Engineer: The target is hypoxia up-regulated protein 1-like isoform X1 from Oscarella lobularis, possibly just one domain: MDATRKEYEEKLKTLKALCRPVFVRAKERSVLPQAISDLKKSLNLSIAFHRKVSYLSEYEQMYTDVEFTKLIEVKNETKDWLNDAEIRHNATTPKDDPVVTVSDVHEKGTKLDREVMYLSN

The starting nanobody, numbered sequentially along its chain, is: QVQLQESGGGLVQAGGSLRLSCAASGRFFEFLNVGWFRQAPGKEREFVATVDPSGDRTVYADFVKGRFTLSRDNAKNMVYLQMNSLKPEDTAVYYCGAGFSFGGYYLSESYNYWGQGTQVTVSS

Predicted complex (target, then binder):
Amino acid sequence: MDATRKEYEEKLKTLKALCRPVFVRAKERSVLPQAISDLKKSLNLSIAFHRKVSYLSEYEQMYTDVEFTKLIEVKNETKDWLNDAEIRHNATTPKDDPVVTVSDVHEKGTKLDREVMYLSN
Amino acid sequence: QVQLQESGGGLVQAGGSLRLSCAASGRFFEFLNVGWFRQAPGKEREFVATVDPSGDRTVYADFVKGRFTLSRDNAKNMVYLQMNSLKPEDTAVYYCGAGFSFGGYYLSESYNYWGQGTQVTVSS
């Protein structure tokens, strides 16, 4: 009875280890679409924000062009990265290791949001 | 810079309703996420609900789902929290917060601007 229980527990441990990569891939694929959608929304917002800041710079002299250069750089970097990331992701199958992770998407979003926040203060 | 002012708090019986308002002034409101948090005495500020800049996406804490409804009116720079079926455990000071990052919307650290709070008291 004790040997049978230990044999069962060892088999369960082995099955969990074999299945762990599948669980990681499934979880990433389940949450990634929302993360990408949120980044797209942040990107679209930053584009509208850039237009507003450009207006304030030109017509109210609130900003110089140099003051929002970093926003432009990060906005364009995020746009280019996202376009490439979606192409790379769409080229994979559910069995492949992720080439784009939720952590990657959050990092880009945080960097972009920081630049917007800096200029709004 | 954005300034926020809450209103609509008060005393209400269990099962009753209140509508909280958050009035914003200053620039860039249309780019801000707006969230409600609450804080009971001796507790940490806890997430209640948040709405994105367009008003299209709202997220609620599990303990208020089905009872609270969050909306925003960008033309008036207002956010509203309709609170129905109130319970004594909803008693707290309610704070309106605004920030640019939707990531971490349940964390008070994601919000850069805060109002002074409005007291909600729900009696048995």

Analyst: The structures and binding effects are all computed, not measured, and may be mistaken.

Engineer: Will Phe102Arg/Asn112Thr in the binder's CDR3 let it engage the target more strongly?

Analyst: No, less strongly, by prediction. Like the phenylalanine, Arg102 only grazes the target's Asp38 and Asp113, forming no salt bridge. The shorter Thr112 loses most of Asn112's packing against the target's Met117, which may contribute.

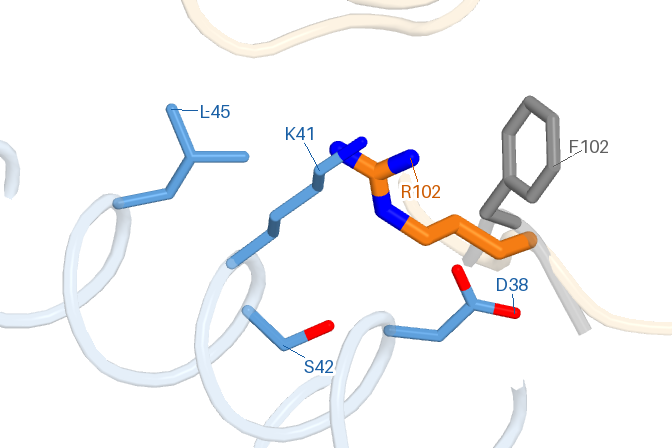
Phe102Arg near the target's Asp38, Lys41 and Ser42, with the old side chain gray, the new one orange and target residues blue. Each close-up shows one of several predicted models, with close polar atoms joined by dashes; a bond that most other predictions lack is treated as absent in the text.

Engineer: What is the expected affinity change for Phe28Asp/Gly99Arg/Ser101Phe?

Analyst: An increase, making this the current lead. In CDR1, Phe28 lies against the target's Phe49, Lys52, Leu56 and Ser120; Asp28 instead makes a salt bridge with Lys52 and a hydrogen bond to Ser120. In CDR3, Phe101 keeps a hydrogen bond to the target's Asp113, through backbone, and adds packing there. Arg99 finds no lasting partner, and the binder's Arg27 loses its salt bridge to Glu60. No one mutation can take the credit.

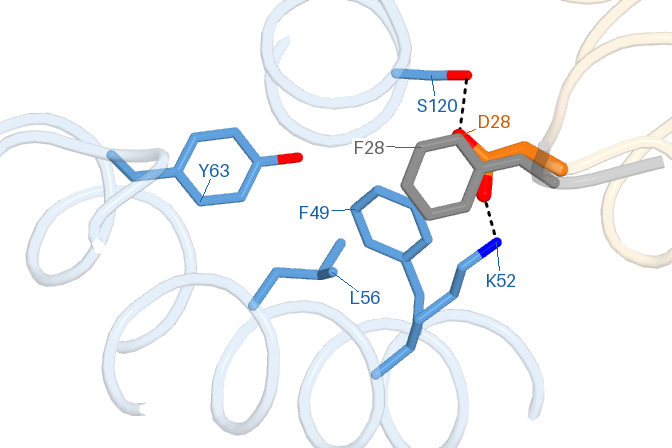
Phe28Asp beside the target's Phe49, Lys52 and Ser120.

Engineer: If Asp28Gly/Phe100Arg went into that lead, would the complex be more or less stable?

Analyst: Much less stable in the prediction, with no reliable binding arrangement. Glycine cannot keep the salt bridge to the target's Lys52. Phe100, in CDR3, rests on the target's Asp113, Val116 and Met117, a partly greasy patch that may suit arginine poorly.

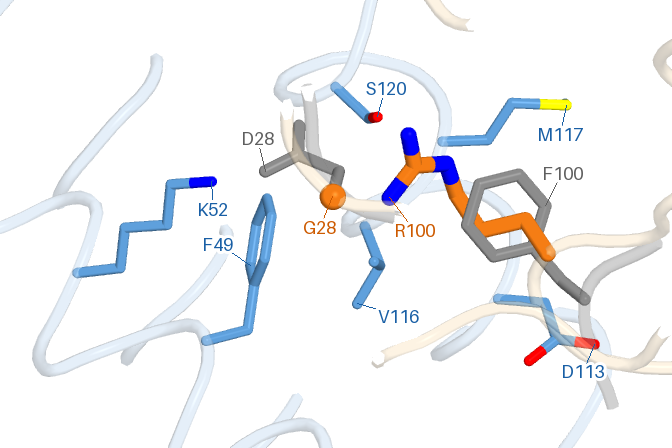
Asp28Gly/Phe100Arg overlaid on the lead's pose, near the target's Lys52, Val116 and Met117.

Engineer: Will Asp52Glu/Phe100Arg strengthen engagement?

Analyst: No, predicted binding is far weaker, and the binder's placement is uncertain. Its Asp52, in CDR2, pairs with the target's Lys41; glutamate keeps the charge but lengthens the reach. Phe100Arg is common to both setbacks, which casts suspicion on it without isolating it.

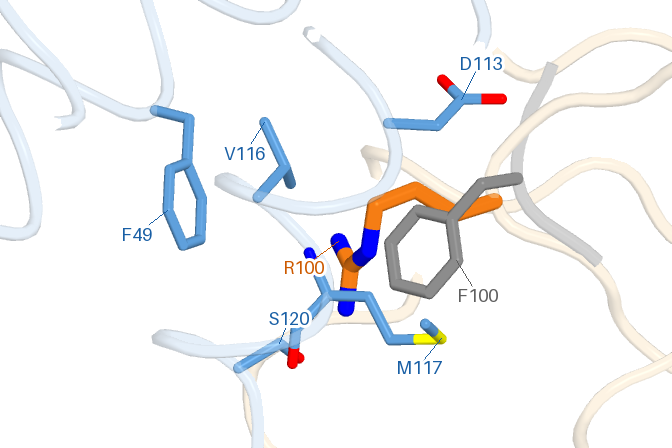
Phe100Arg overlaid on the lead's pose, by the target's Asp113, Val116 and Met117.

Engineer: What affinity change is expected for Arg27His/Arg57Phe/Phe101Arg?

Analyst: A large decrease, with no dependable model of the complex. In the lead, Arg27 hydrogen-bonds to the target's Tyr63 and Leu119 backbone, which histidine may not reach. Phenylalanine cannot replace the salt bridge from CDR2's Arg57 to the target's Asp38, and the ring at binder position 101 goes too.

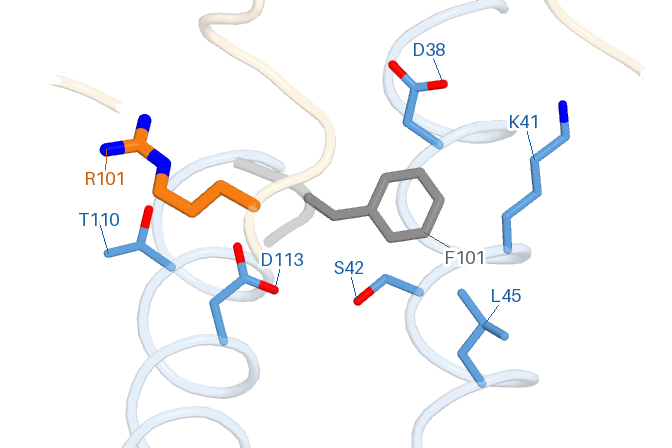
Phe101Arg overlaid on the lead's pose, near the target's Asp38, Ser42 and Asp113.

Engineer: With Asp28Gln/Phe31Tyr, would the complex be more or less stable?

Analyst: Far less stable, as modelled, and no clear pose emerges. Glutamine removes the charge facing the target's Lys52. CDR1's Phe31 nestles against the target's Ala48, Phe49 and Lys52, where an added hydroxyl might lack room or a partner.

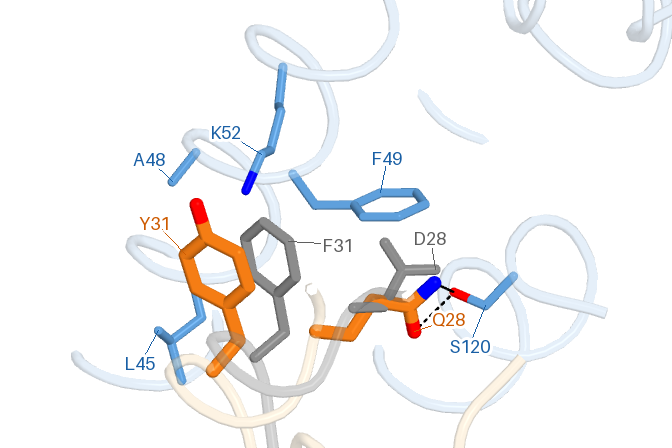
Asp28Gln/Phe31Tyr beside the target's Ala48, Phe49 and Lys52.

Engineer: Will Asp28Asn/Pro53Ser/Asn112Arg make the binder engage more strongly?

Analyst: No, about as strongly, by prediction, so the lead stays. Asn28 hydrogen-bonds to the target's Lys52 and leans on Phe49, suggesting that a charge is optional here. In CDR2, Ser53 loses most of proline's contact with the target's Leu45, while the binder's Arg27 regains its bridge to Glu60. Neither residue at binder position 112 holds a contact. Gains and losses may cancel.

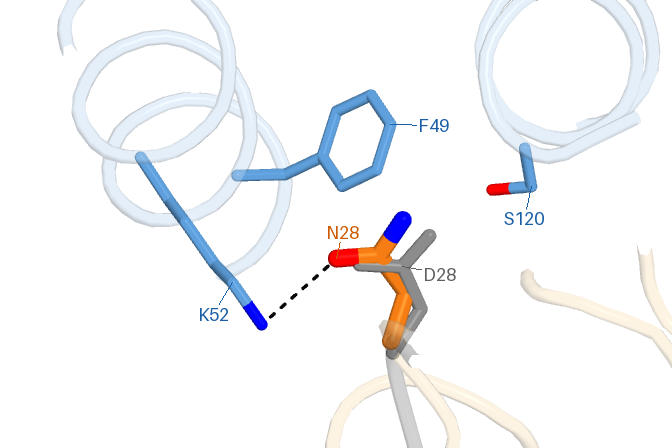
Asp28Asn by the target's Phe49, Lys52 and Ser120.

Engineer: What is the expected affinity change for Pro53Ile/Phe100Leu/Phe101Ile?

Analyst: A steep drop, without a trustworthy docking. Pro53's contact with the target's Leu45 is disturbed, and both rings beside its Asp113 become branched aliphatic chains. All three replacements are hydrophobic, so shape may matter as well as greasiness.

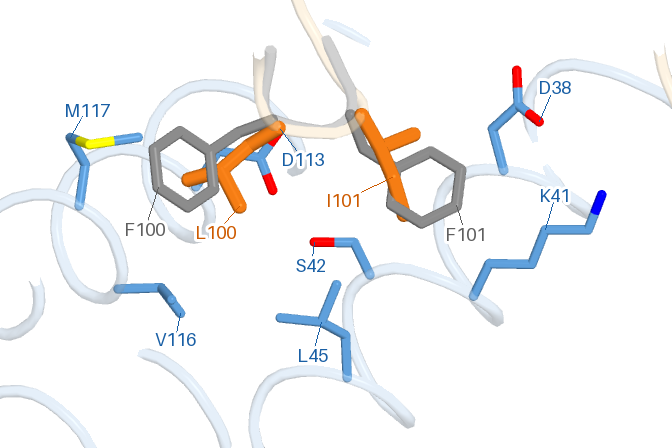
Phe100Leu/Phe101Ile near the target's Asp113, Val116 and Met117.

Engineer: Would Phe31Val/Arg57Asn/Phe100Val make the complex more or less stable?

Analyst: Much less stable, the prediction says, leaving the arrangement unresolved. Valines probably cannot fill the space the rings occupy against the target's Phe49 and Val116, and Asn57 lacks the charge that pairs with its Asp38.

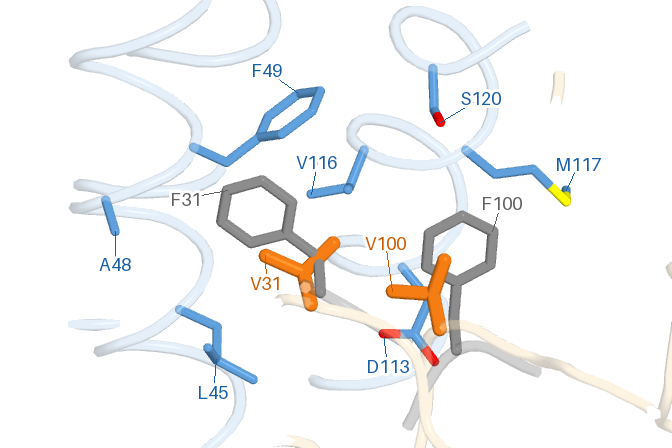
Phe31Val/Phe100Val overlaid on the lead's pose, near the target's Phe49, Val116 and Met117.

Engineer: Will Pro53Asp/Phe101Leu/Phe102Tyr tighten the binder's hold?

Analyst: No, the computed hold is far weaker, with no settled position on the target. Asp53 would put a charge beside the target's nonpolar Leu45. The other mutations alter rings resting on its Asp113 and Asp38, so any of the three could be responsible.

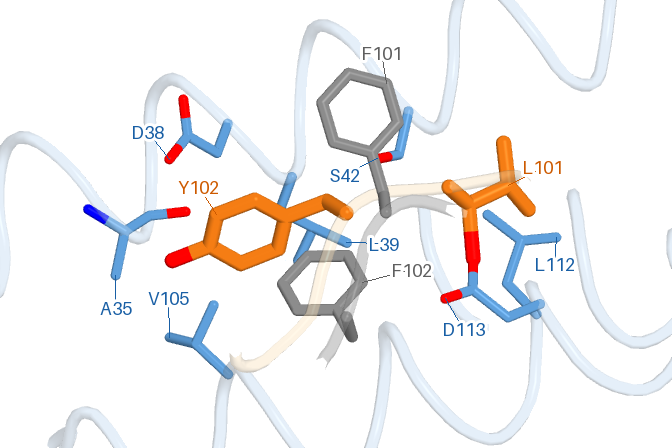
Phe101Leu/Phe102Tyr near the target's Asp38, Leu39 and Asp113.

Engineer: What affinity change is expected for Phe100Tyr/Asn112Thr?

Analyst: A large decrease, and the modelled complex is unreliable. The binder's Asn112 has no persistent contact in this lead, so suspicion falls more on tyrosine's hydroxyl near the target's Val116 and Met117. Still, Asn112Thr also appears in the weaker first-round variant.

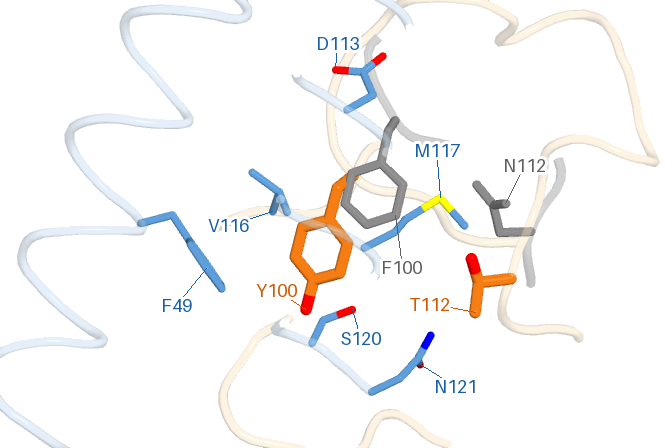
Phe100Tyr/Asn112Thr by the target's Val116, Met117 and Asn121.

Engineer: If Phe31Val/Phe101Ile/Asn112Phe went in, would the complex be more or less stable?

Analyst: Far less stable, by prediction, with no convincing fit. The rings against the target's Phe49 and Asp113 both give way to smaller side chains. A new ring at binder position 112, which has no stable contact to build on, apparently cannot compensate.

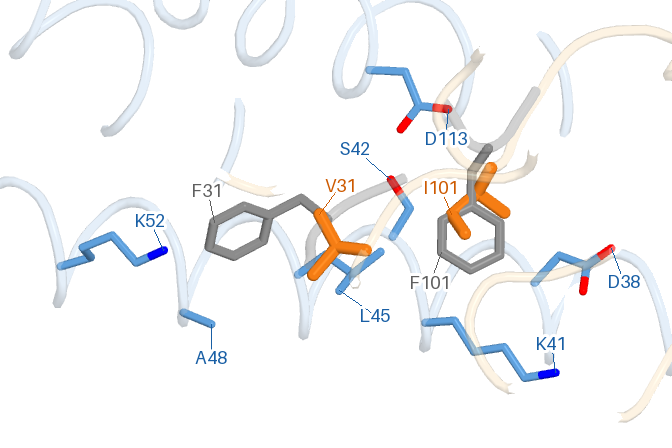
Phe31Val/Phe101Ile near the target's Leu45, Ala48 and Asp113.

Engineer: Will Asp28Thr/Phe102Pro let the binder engage more strongly?

Analyst: Yes, much more strongly in the prediction, and this becomes the current lead. Thr28 gives up the salt bridge to the target's Lys52, but packs against Phe49 and hydrogen-bonds to Asn121's backbone; threonine's methyl and hydroxyl suit that mixed site. The binder's Val2 and Arg27 gain backbone-to-backbone bonds with the target's Ser120 and Asn121, respectively, and Arg27 again bridges to Glu60. Pro102 keeps the contact with the target's Asp38 and may stiffen CDR3. The two mutations' shares cannot be separated.

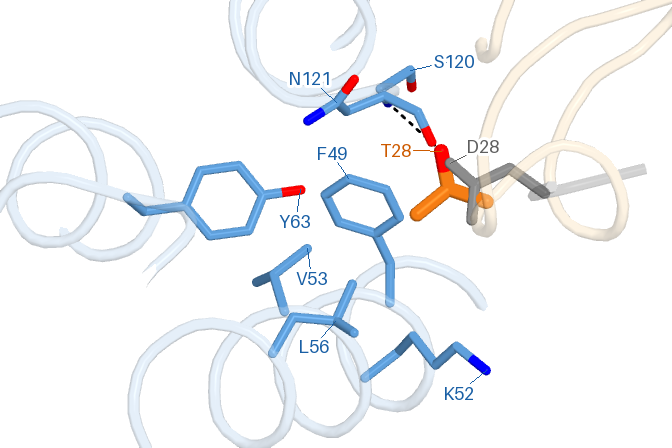
Asp28Thr among the target's Phe49, Lys52, Ser120 and Asn121.

Engineer: What is the expected affinity change for Gly26Thr/Phe31Tyr/Phe101Gly on this new lead?

Analyst: A sharp decrease, with no credible pose. Phe101 now touches the target's Asp38, Leu39, His106, Gly109 and Asp113, and glycine would strip away its side-chain packing. Tyr31 again brings a hydroxyl toward the target's Phe49 patch, while Thr26 replaces a flexible CDR1 glycine that only brushes its Asn121.

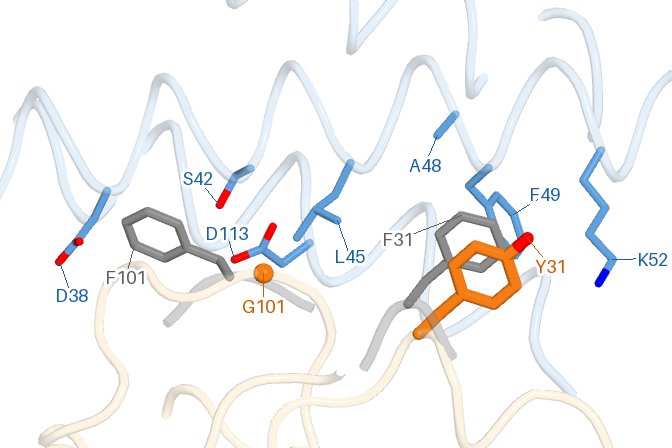
Phe31Tyr/Phe101Gly near the target's Asp38, Phe49 and Asp113.

Engineer: Would Arg99Tyr/Gly104Tyr/Asn112Leu leave the complex more or less stable?

Analyst: Much less stable, as computed, and the binding mode is unclear. In this lead, Arg99 forms a salt bridge with the target's Asp113 that tyrosine cannot make. A ring replacing CDR3's Gly104, which skims the target's His106, could crowd the loop. The binder's Asn112 has no firm contact to lose.

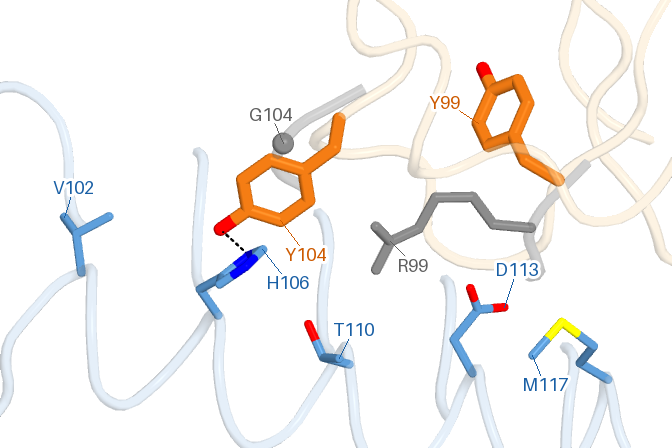
Arg99Tyr/Gly104Tyr near the target's His106, Thr110 and Asp113.

Engineer: Will Pro53Ala/Phe100Asp/Tyr113Asn strengthen engagement?

Analyst: No, predicted engagement is far weaker, with no well-defined complex. Phe100 now sits among the target's Ser42, Leu45, Ser46, Leu112, Asp113 and Val116, where aspartate would probably bury a charge next to another acid. The other mutations shrink binder side chains lying on the target's Leu45 and Met117.

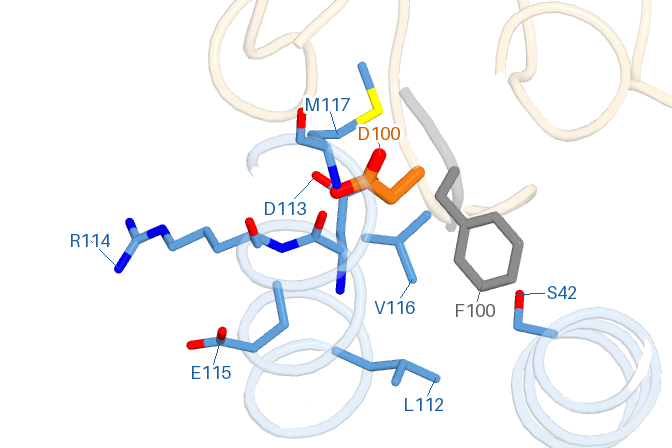
Phe100Asp overlaid on the lead's pose, near the target's Leu112, Asp113 and Val116.

Engineer: What affinity change is expected for Phe31Trp/Gly103Ala?

Analyst: A large decrease, and the binder cannot be placed reliably. Tryptophan may be too bulky for Phe31's spot among the target's Leu45, Ala48, Phe49 and Lys52. CDR3's Gly103 hardly meets the target's Asp38 and His106, but alanine could restrict the loop's turn.

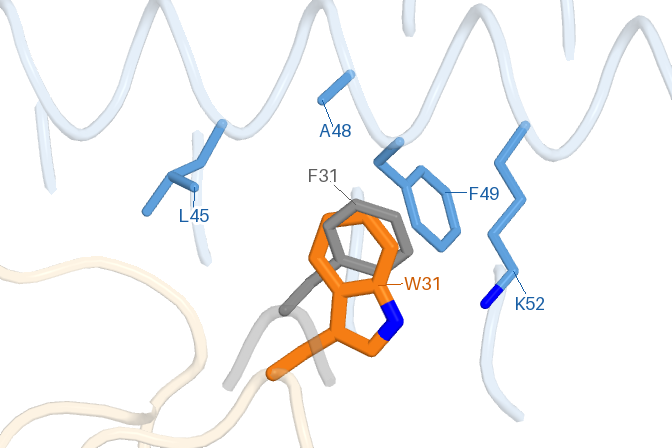
Phe31Trp against the target's Leu45, Ala48, Phe49 and Lys52.

Engineer: With Thr28Phe/Arg99Gly/Phe101Thr, would the complex be more or less stable?

Analyst: Far less stable, by prediction, and the binder shifts. Phe28 recovers its original packing around the target's Phe49 and Leu56, but the backbone bonds to Ser120 and Asn121 disappear. Gly99 loses the salt bridge to the target's Asp113, and Thr101 hydrogen-bonds to that residue without the ring's broad packing. The added bulk in CDR1 apparently cannot repay those losses.

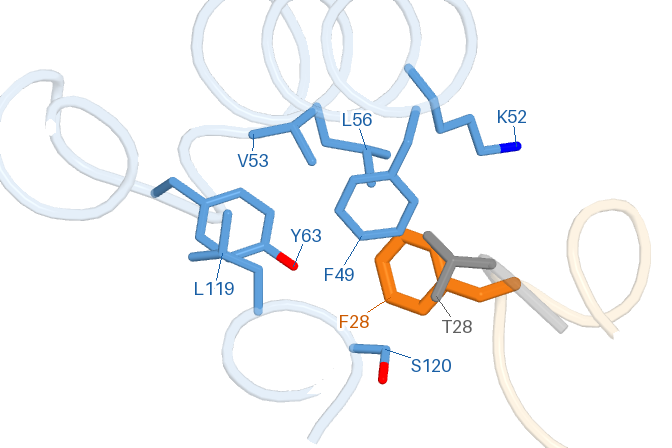
Thr28Phe beside the target's Phe49, Lys52, Leu56 and Ser120.

Engineer: Which design comes out best overall?

Analyst: The round thirteen lead, carrying Phe28Thr/Gly99Arg/Ser101Phe/Phe102Pro relative to the start. It has a confidently modelled interface and is predicted to bind far better than the starting nanobody: QVQLQESGGGLVQAGGSLRLSCAASGRTFEFLNVGWFRQAPGKEREFVATVDPSGDRTVYADFVKGRFTLSRDNAKNMVYLQMNSLKPEDTAVYYCGARFFPGGYYLSESYNYWGQGTQVTVSS

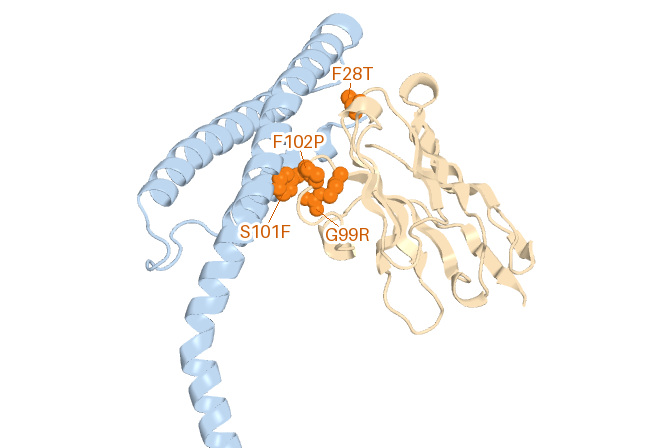
The final complex, with the target pale blue, the binder pale orange and side chains that differ from the start as orange spheres.

Engineer: So what does this target want from a binder?

Analyst: The predictions favor three phenylalanines against its helices: the binder's Phe31 on the target's Leu45 and Phe49, Phe100 between Leu45 and Val116, and Phe101 by Leu39 and His106. The target's Asp113 takes a salt bridge from Arg99 and hydrogen bonds involving backbone from Phe100 and Phe101.

They also favor a small polar residue at binder position 28, threonine in the best design, with the binder's Val2 and Arg27 bonding to the backbone of the target's tail and Arg27 pairing with Glu60. The binder's Pro53 and Pro102 rest on the target's Leu45 and Asp38, and its Leu32 and Tyr113 cover Met117.

Avoid shrinking, enlarging or charging the three rings, and be wary of adding bulk at the CDR3 glycines. Every variant replacing one of those rings is predicted to be far worse, though each carries other mutations, so the case against any single substitution remains an inference.